Minibinder design against a nuclear transport factor 2 family protein

The target is a nuclear transport factor 2 family protein from a Gammaproteobacteria bacterium. The site spans helix, strand and loop, with several methionines and a phenylalanine lying among charged residues.

Target sequence: MSRTSDIAEVRSIIEKYIQGSGTGDAELLRSIFHKDAVMMGAMGDDSMEGTPEPFFKMVDDAPPLLDSGADYLAEIVDIQVFGKAAIATLSEEGFFGMGFVDSFHLLNTDGEWKITSKVFNRD

Starting minibinder, 74 residues: KRLDDGVLVFPNILPDGRVFIFVMDKDGEADTLILPKKEELDFEKEMEKFSKKVPKYSEEDIEKIFEAVEEVLR

Folding the sequences together gives this model.
């Protein structure tokens, strides 16, 4: 597969992250995260450490972000592919009133890209 | 410990005016709570309901959670 095709596939994964977050589709979100993925981030002076499971629960338990029309906004800032590994950066606003900058690592296993980590900072 | 002795509380006003609360305990376990709109909200009633639903939270934790709700509604 070409580098251009790999970039497009990684972008598609991040677009599914945006879609799942915005529509409250935790099943979609589970599908794009590696089973052993980690999720960590800073929230002011506090930190969140662990797996994506709390994030999936939050998404599953809450009304979809996009019910309000346009409160959730997200922009892919950067994508870089290094063979079977990748990084991506996402800027989010209006995720339940919060803003984030997210850093993702991804891995391609058997032709399938999955998010292996998300590290974020809450604005 | 990865977190403070207390809880992390993220209250949000939903588009329809209800309050969504995401709470994470010191062990990284999450709980969610949805409260009625500000004009229909009885804090004492909702605090009692939450205390019974999720008994692991101390009185101090519950006060912190609902103080955060009060702030977002201000």
């Amino acid at each position: 597969m070409s580098r251009t095709s790999d970039i497009a596939e990684v972008r598609s994964i991040i677009e599914k992250y945006i879609q799942g977050s915005g529509t409250g589709d935790a099943e979609l979100l589970r599908s794009i995260f590696h089973k052993d993925a980690v999720m960590m981030g800073a929230m002011g002076d506090d930190s969140m450490e662990g797996t994506p499971e709390p994030f999936f629960k939050m998404v599953d338990d809450a009304p979809p972000l996009l019910d309000s029309g346009a409160d959730y906004l997200a922009e892919i800032v950067d994508i870089q592919v290094f063979g079977k590994a990748a990084i991506a950066t996402l800027s989010e606003e209006g995720f339940f009133g919060m803003g984030f900058v997210d850093s993702f690592h991804l891995l391609n296993t058997d032709g399938e890209w999955k998010i292996t980590s998300k590290v974020f900072n809450r604005d | 410990k990865r977190l403070d002795d207390g809880v992390l509380v993220f209250p949000n006003i939903l588009p329809d005016g209800r309050v969504f609360i995401f709470v994470m305990d010191k062990d990284g376990e999450a709980d969610t709570l949805i409260l009625p709109k500000k004009e229909e909200l009885d804090f004492e009633k909702e605090m009692e309901k939450f205390s019974k639903k999720v008994p692991k939270y101390s009185e101090e934790d519950i006060e912190k959670i609902f103080e955060a709700v009060e702030e977002v509604l201000r």

All structures and outcomes here come from prediction rather than measurement, so real binding may differ. The starting design has no reliably predicted placement on the target. Each round alters the best design so far, called the current lead, and is compared with it. Residues belong to the binder unless marked as the target's.

Q: N12 lies in the second strand, with no contacts that can yet be assigned. What does N12Q do?

A: Predicted binding is about the same, and N12 stays. With the longer amide, the binder's placement remains uncertain.

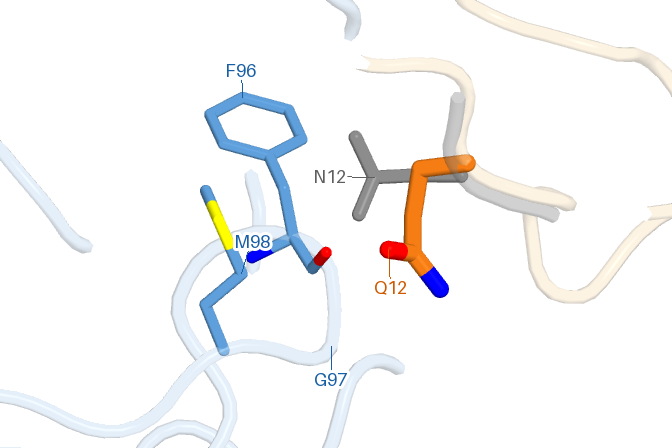
N12Q, with the old side chain gray, the new one orange, and target F96, G97 and M98 blue. The close-ups each come from a single predicted structure, whose polar contacts are dashed; the text follows the consensus of the predictions, so the two can differ.

Q: L14, in the same strand, also has no assignable partner. What follows from L14M?

A: Predicted binding is stronger, and this becomes the current lead. The binder now takes a defined position, with M14 against target F96. The flexible, unbranched methionine may fit that aromatic ring better than leucine can.

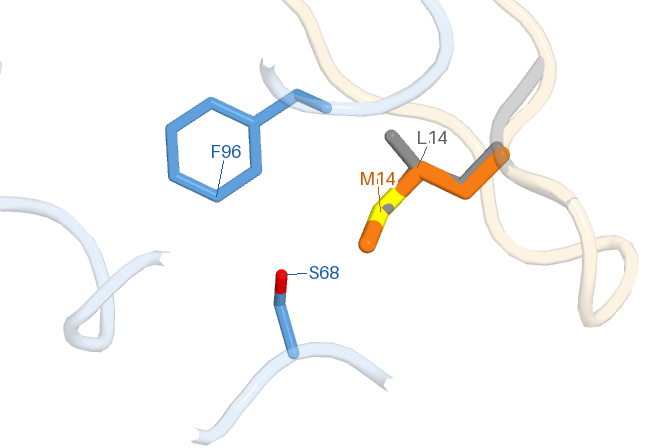
L14M near target S68 and F96, with the old binder laid onto the new pose.

Q: In the fourth strand, A30 rests on target P54 and makes a backbone hydrogen bond to target K57. How does A30I fare?

A: It is computed to be strongly unfavorable and is dropped. The binder loses its defined placement, perhaps because a bulky, branched side chain cannot fit where the backbone comes so close to the target.

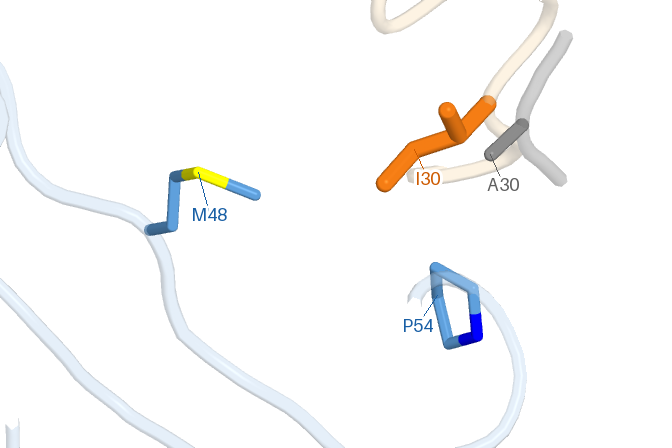
A30I beside target M48 and P54.

Q: R2, in the first strand, has no consistent contact with the target. What about R2Y?

A: Predicted binding hardly changes, so R2 remains. Y2 lies against target D46 and hydrogen-bonds to the backbone of target S47, while F10 leaves target M48. Gain and loss may cancel.

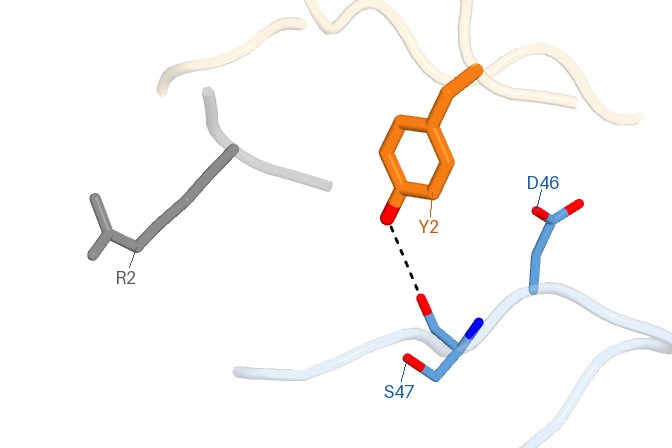
R2Y near target D46 and S47, with the old binder laid onto the new pose.

Q: What happens with A30V, at the alanine that meets target P54 and K57?

A: Predicted binding is weaker, and alanine stays. Again the binder cannot be placed reliably. Valine, like isoleucine, branches right beside the backbone and probably crowds the same spot.

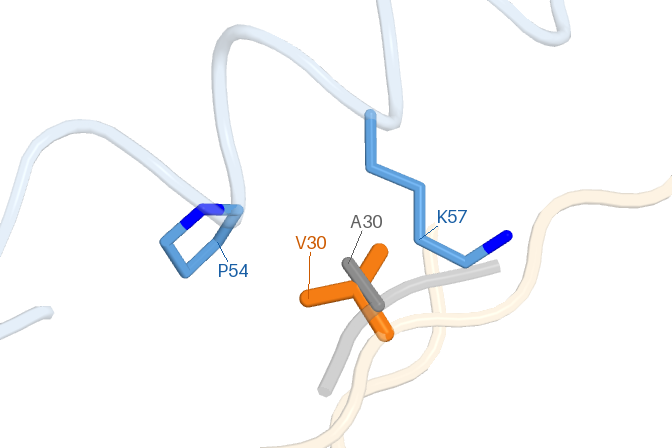
A30V beside target P54 and K57.

Q: N12 now hydrogen-bonds to the backbone of target F96 and G97 and touches target M98. What does N12L bring?

A: The substitution is computed to be roughly neutral and is not kept. Leucine cannot make side-chain hydrogen bonds, but it packs against target F96 and M98, which may compensate. Other contacts shift too, with F20 trading those residues for target D61 and A62.

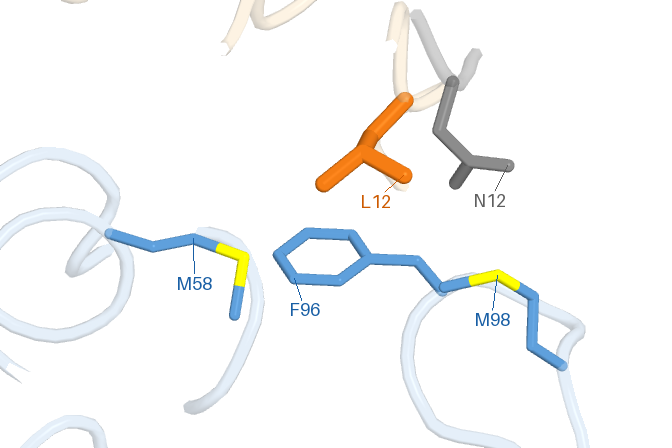
N12L near target M58, F96 and M98, with the old binder laid onto the new pose.

Q: In the fourth strand, G28 grazes target P54, and T32 brushes target M58, D61 and A62. What comes of G28T + T32H?

A: Predicted binding is similar, and the current lead stands. The binder sits differently, with T28 on target P63 and F96, and H32 against target M43 and D46, hydrogen-bonding to the latter. These contacts belong to another arrangement, so they do not simply add to the old ones.

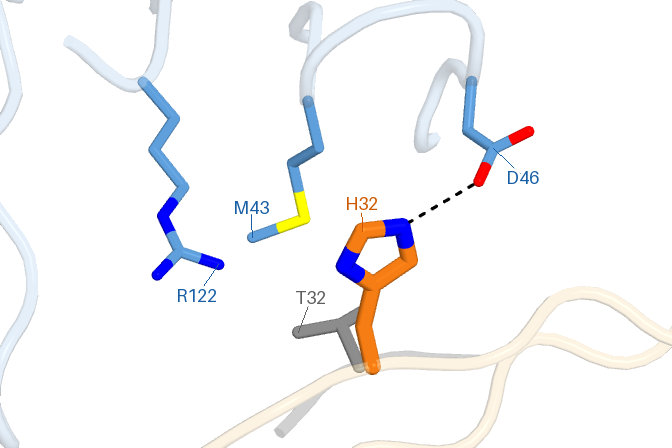
T32H near target M43, D46 and R122, with the old binder laid onto the new pose.

Q: The loop residue P15 only just reaches target G97. How does P15M turn out?

A: It is computed to be favorable and is carried forward. M15 lies against target D71. The longer reach may help, as may releasing the loop from proline's constraint.

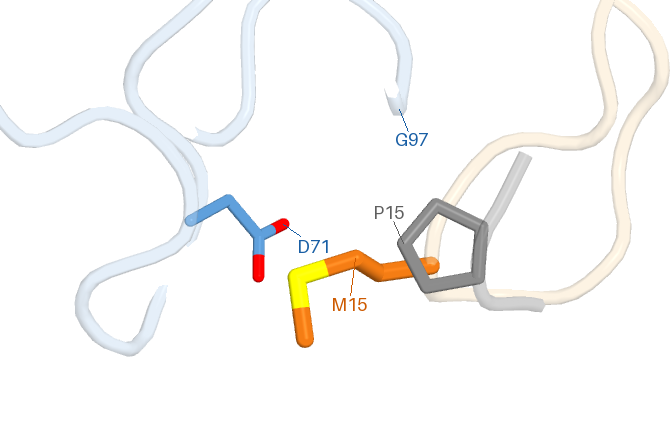
P15M with target D71 and G97.

Q: M14 sits against target F96. With M15 now beside it, what does M14L do?

A: Predicted binding is much weaker, so M14 stays. Restoring leucine makes the placement uncertain again, supporting the idea that methionine's fit against target F96 anchors the binder.

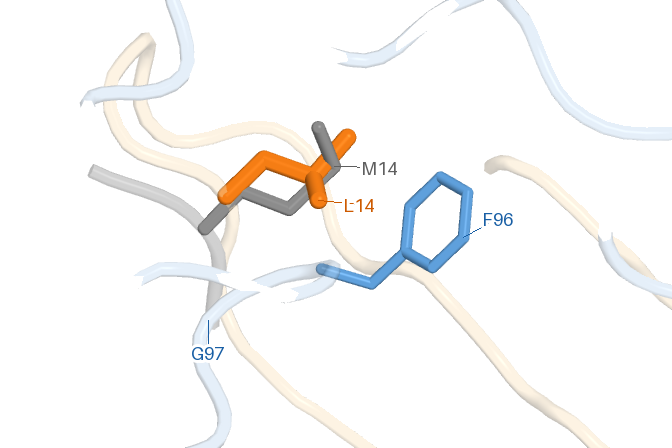
M14L beside target F96 and G97.

Q: L8, in the second strand, lightly touches target D46 and S47. What is the effect of L8P?

A: The substitution is computed to be unfavorable and is discarded. P8 has no lasting target contact, and T32 comes off target M58, although R2 gains a salt bridge to target D46. Proline lacks a backbone amide hydrogen and likely distorts the strand.

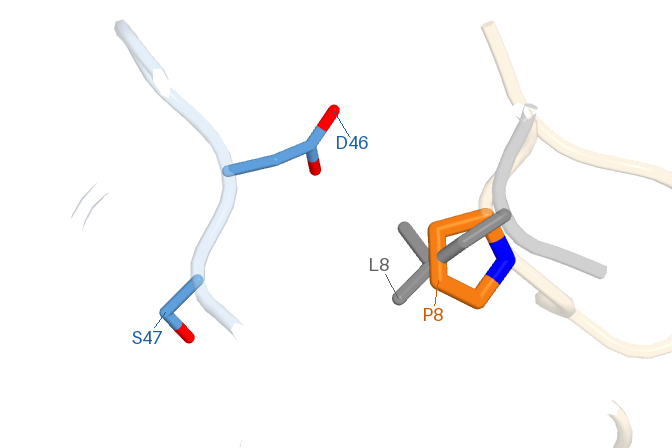
L8P near target D46 and S47.

Q: Further along that strand, F10 contacts target M43, D46 and M48. Where does F10I take the design?

A: Predicted binding is stronger, and I10 joins the current lead. It keeps only target M43, but L8 now meets target M48, R2 hydrogen-bonds to the backbone of target S47, and T32 makes a backbone hydrogen bond to target D61. A smaller, strand-favoring residue may let its neighbors settle closer.

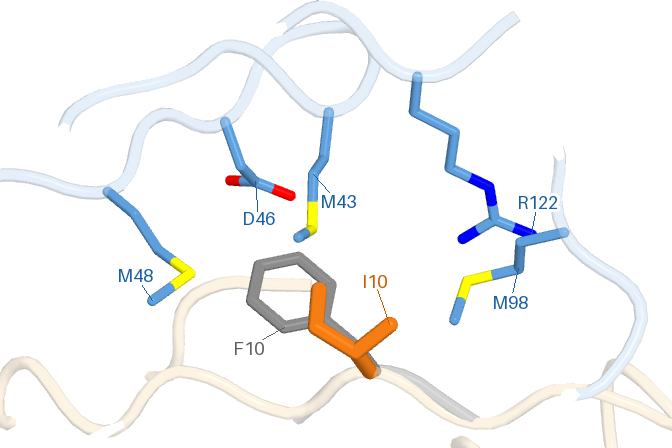
F10I among target M43, D46, M48, M98 and R122.

Q: F20, in the third strand, nestles among target M58, F96 and M98. What follows from F20Q?

A: Predicted binding is far weaker, and F20 is retained. The variant has no dependable placement. A polar amide is presumably a poor replacement for a ring in this nonpolar cluster.

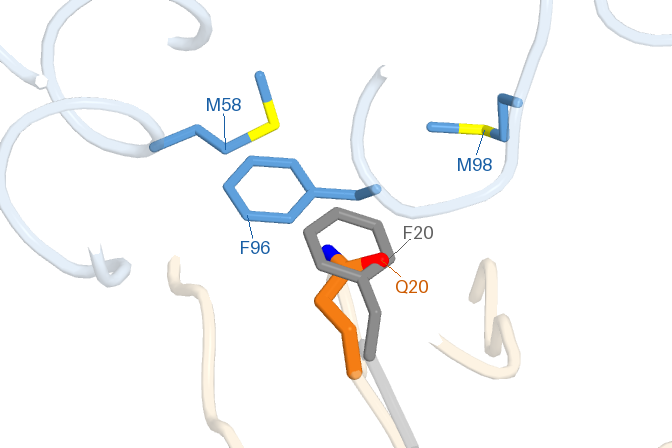
F20Q with target M58, F96 and M98.

Q: A30 still rests on target P54, its backbone bonded to target K57. What about A30W?

A: It is computed to be highly unfavorable and is set aside. W30 reaches target M48, P54, F55 and M58, and R2 gains a salt bridge to target D46. However, K1 and R2 lose hydrogen bonds to target D46 and S47, and L8 leaves target M48. The large ring may pry those strands out of position.

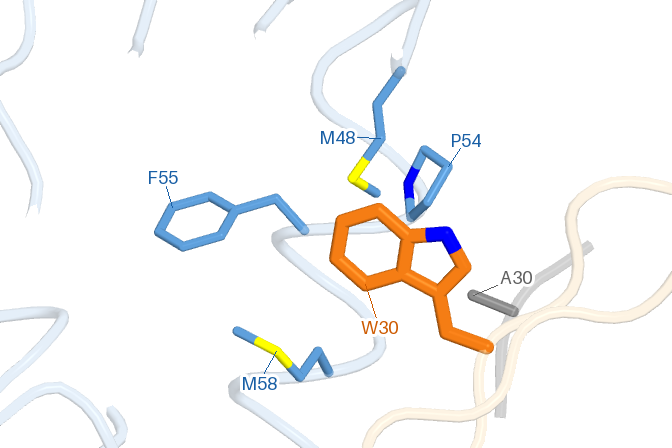
A30W among target M48, P54, F55 and M58.

Q: The terminal K1 makes a backbone hydrogen bond to target D46, and M15 now only grazes target D71. How does K1P + M15G fare?

A: The pair is computed to be favorable, and both enter the current lead. P1 brushes target D46, G15 brushes target G69, and T32 loses its backbone bond to target D61. These contacts do not explain the gain, and neither substitution can be credited alone.

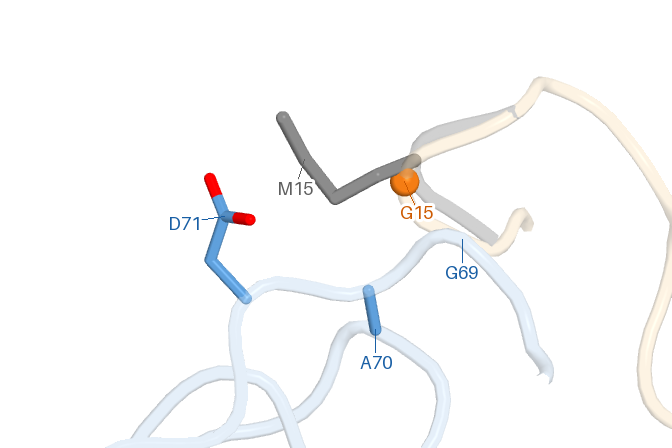
M15G near target G69, A70 and D71.

Q: R18, in the third strand, hydrogen-bonds to the backbone of target S68. What does R18H do?

A: Predicted binding stays about level, and R18 remains. H18 makes no consistent contact, while T32 regains its backbone bond to target D61 and packs against it. The arginine's bond may be minor, or its loss offset.

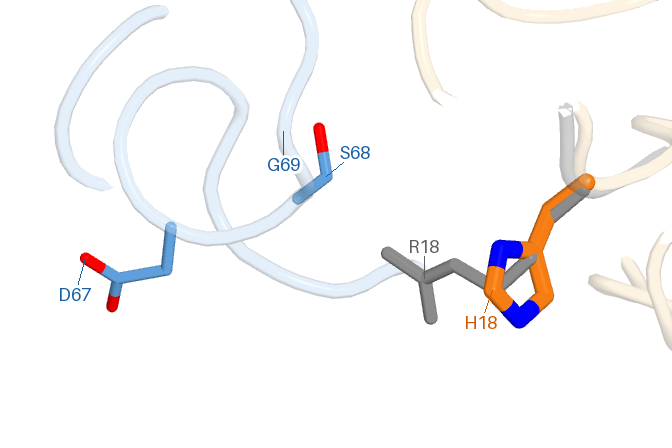
R18H near target D67, S68 and G69.

Q: What comes of A30S, given alanine's contact with target P54 and backbone bond to target K57?

A: Predicted binding is much weaker, and A30 is kept. Serine preserves the backbone bond but not the packing against target P54. R2 also loses its bond to target S47, and M24 leaves target M48. Taken with the larger replacements, this suggests the position needs a side chain both small and nonpolar.

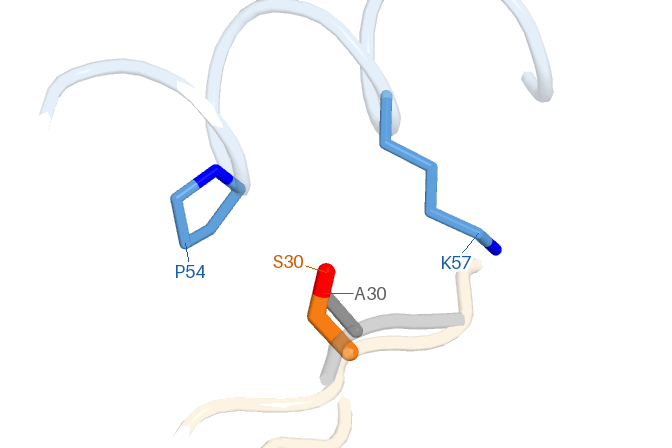
A30S beside target P54 and K57.

Q: I34, in the fourth strand, leans on target P63. How does I34V compare?

A: It is computed to be about neutral, so I34 stays. Valine still reaches target P63, suggesting that isoleucine's extra carbon adds little.

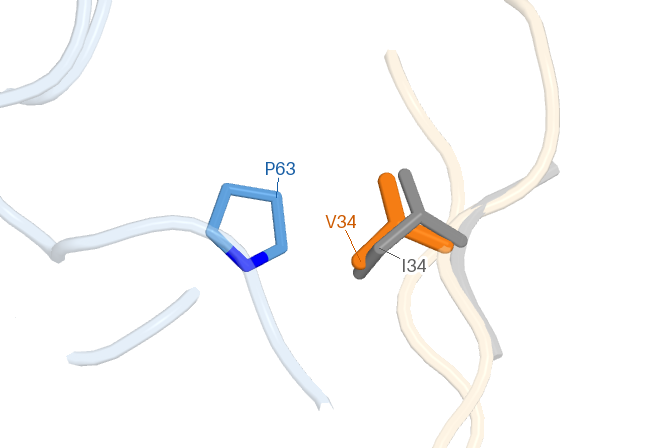
I34V beside target P63.

Q: T32 lies against target M58, while the binder's own D61, in its second helix, has no regular target partner. What results from T32P + D61I?

A: The pair is computed to be very unfavorable and is not adopted. P32 contacts target M58, D61 and A62, and I61 finds no steady partner. Despite some gains elsewhere, L8 and M24 leave target M48, and N12 loses a hydrogen bond to target R122. Proline may disturb the strand, but this round cannot separate the substitutions.

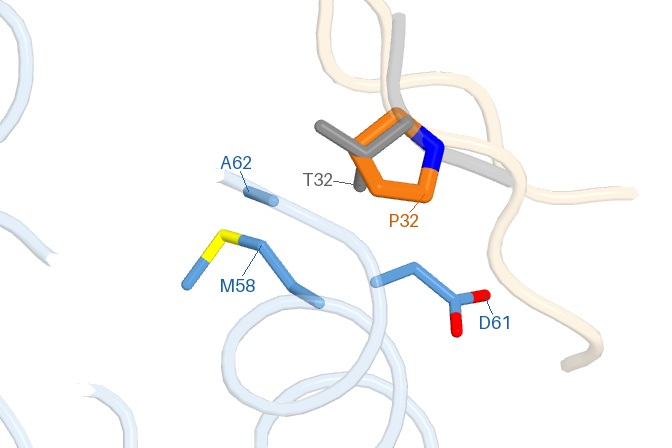
T32P with target M58, D61 and A62.

Q: F22, in the third strand, spans target M48 and M58. What happens with F22I?

A: Predicted binding is far weaker, and F22 stays. I22 holds only target M58. F20 shifts from target M58 to A62, and A30 loses target P54 and its backbone bond to target K57, although E29 gains a salt bridge to that lysine. The ring's span probably keeps neighboring contacts aligned.

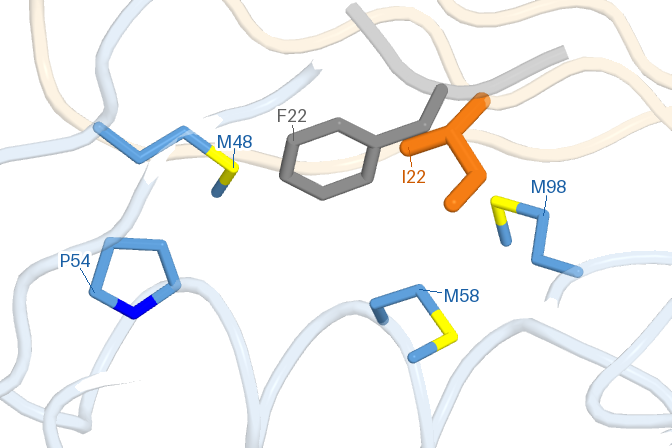
F22I among target M48, P54, M58 and M98.

The best design overall carries K1P + F10I + L14M + M15G. Its predicted binding is far stronger than the starting design's, and its interface is modelled with confidence.

Final sequence: PRLDDGVLVIPNIMGDGRVFIFVMDKDGEADTLILPKKEELDFEKEMEKFSKKVPKYSEEDIEKIFEAVEEVLR

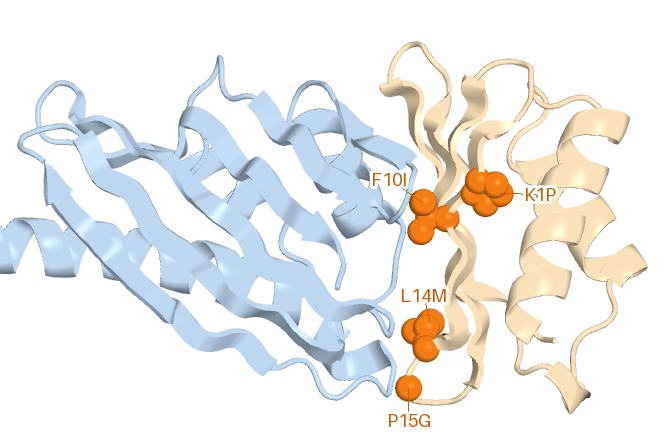
The final complex, with the target pale blue, the binder pale orange, and side chains that differ from the start as orange spheres.

Against this target, the predictions favor strands that present a closely fitted nonpolar face. They prefer methionine at binder position 14 against target F96, phenylalanine at 20 among target M58, F96 and M98, and phenylalanine at 22 across target M48 and M58. Elsewhere, less bulk is favored: isoleucine over phenylalanine at 10, against target M43, and alanine at 30, close to target P54 with a backbone bond to target K57. L8 and M24 help cover target M48.

The surrounding positions look more tolerant. N12 hydrogen-bonds to target R122 and the backbone of target F96 and G97, while R2 and R18 reach the backbone of target S47 and S68, yet the replacements tried for each leave predicted binding similar. Either isoleucine or valine serves at 34, against target P63.

The predictions argue against leucine at 14, a polar amide at 20, trading the ring for isoleucine at 22, larger or polar side chains at 30, and proline within a strand at 8 and possibly 32. They also favor judging the interface as a whole, since a side chain can gain contacts while its neighbors lose theirs.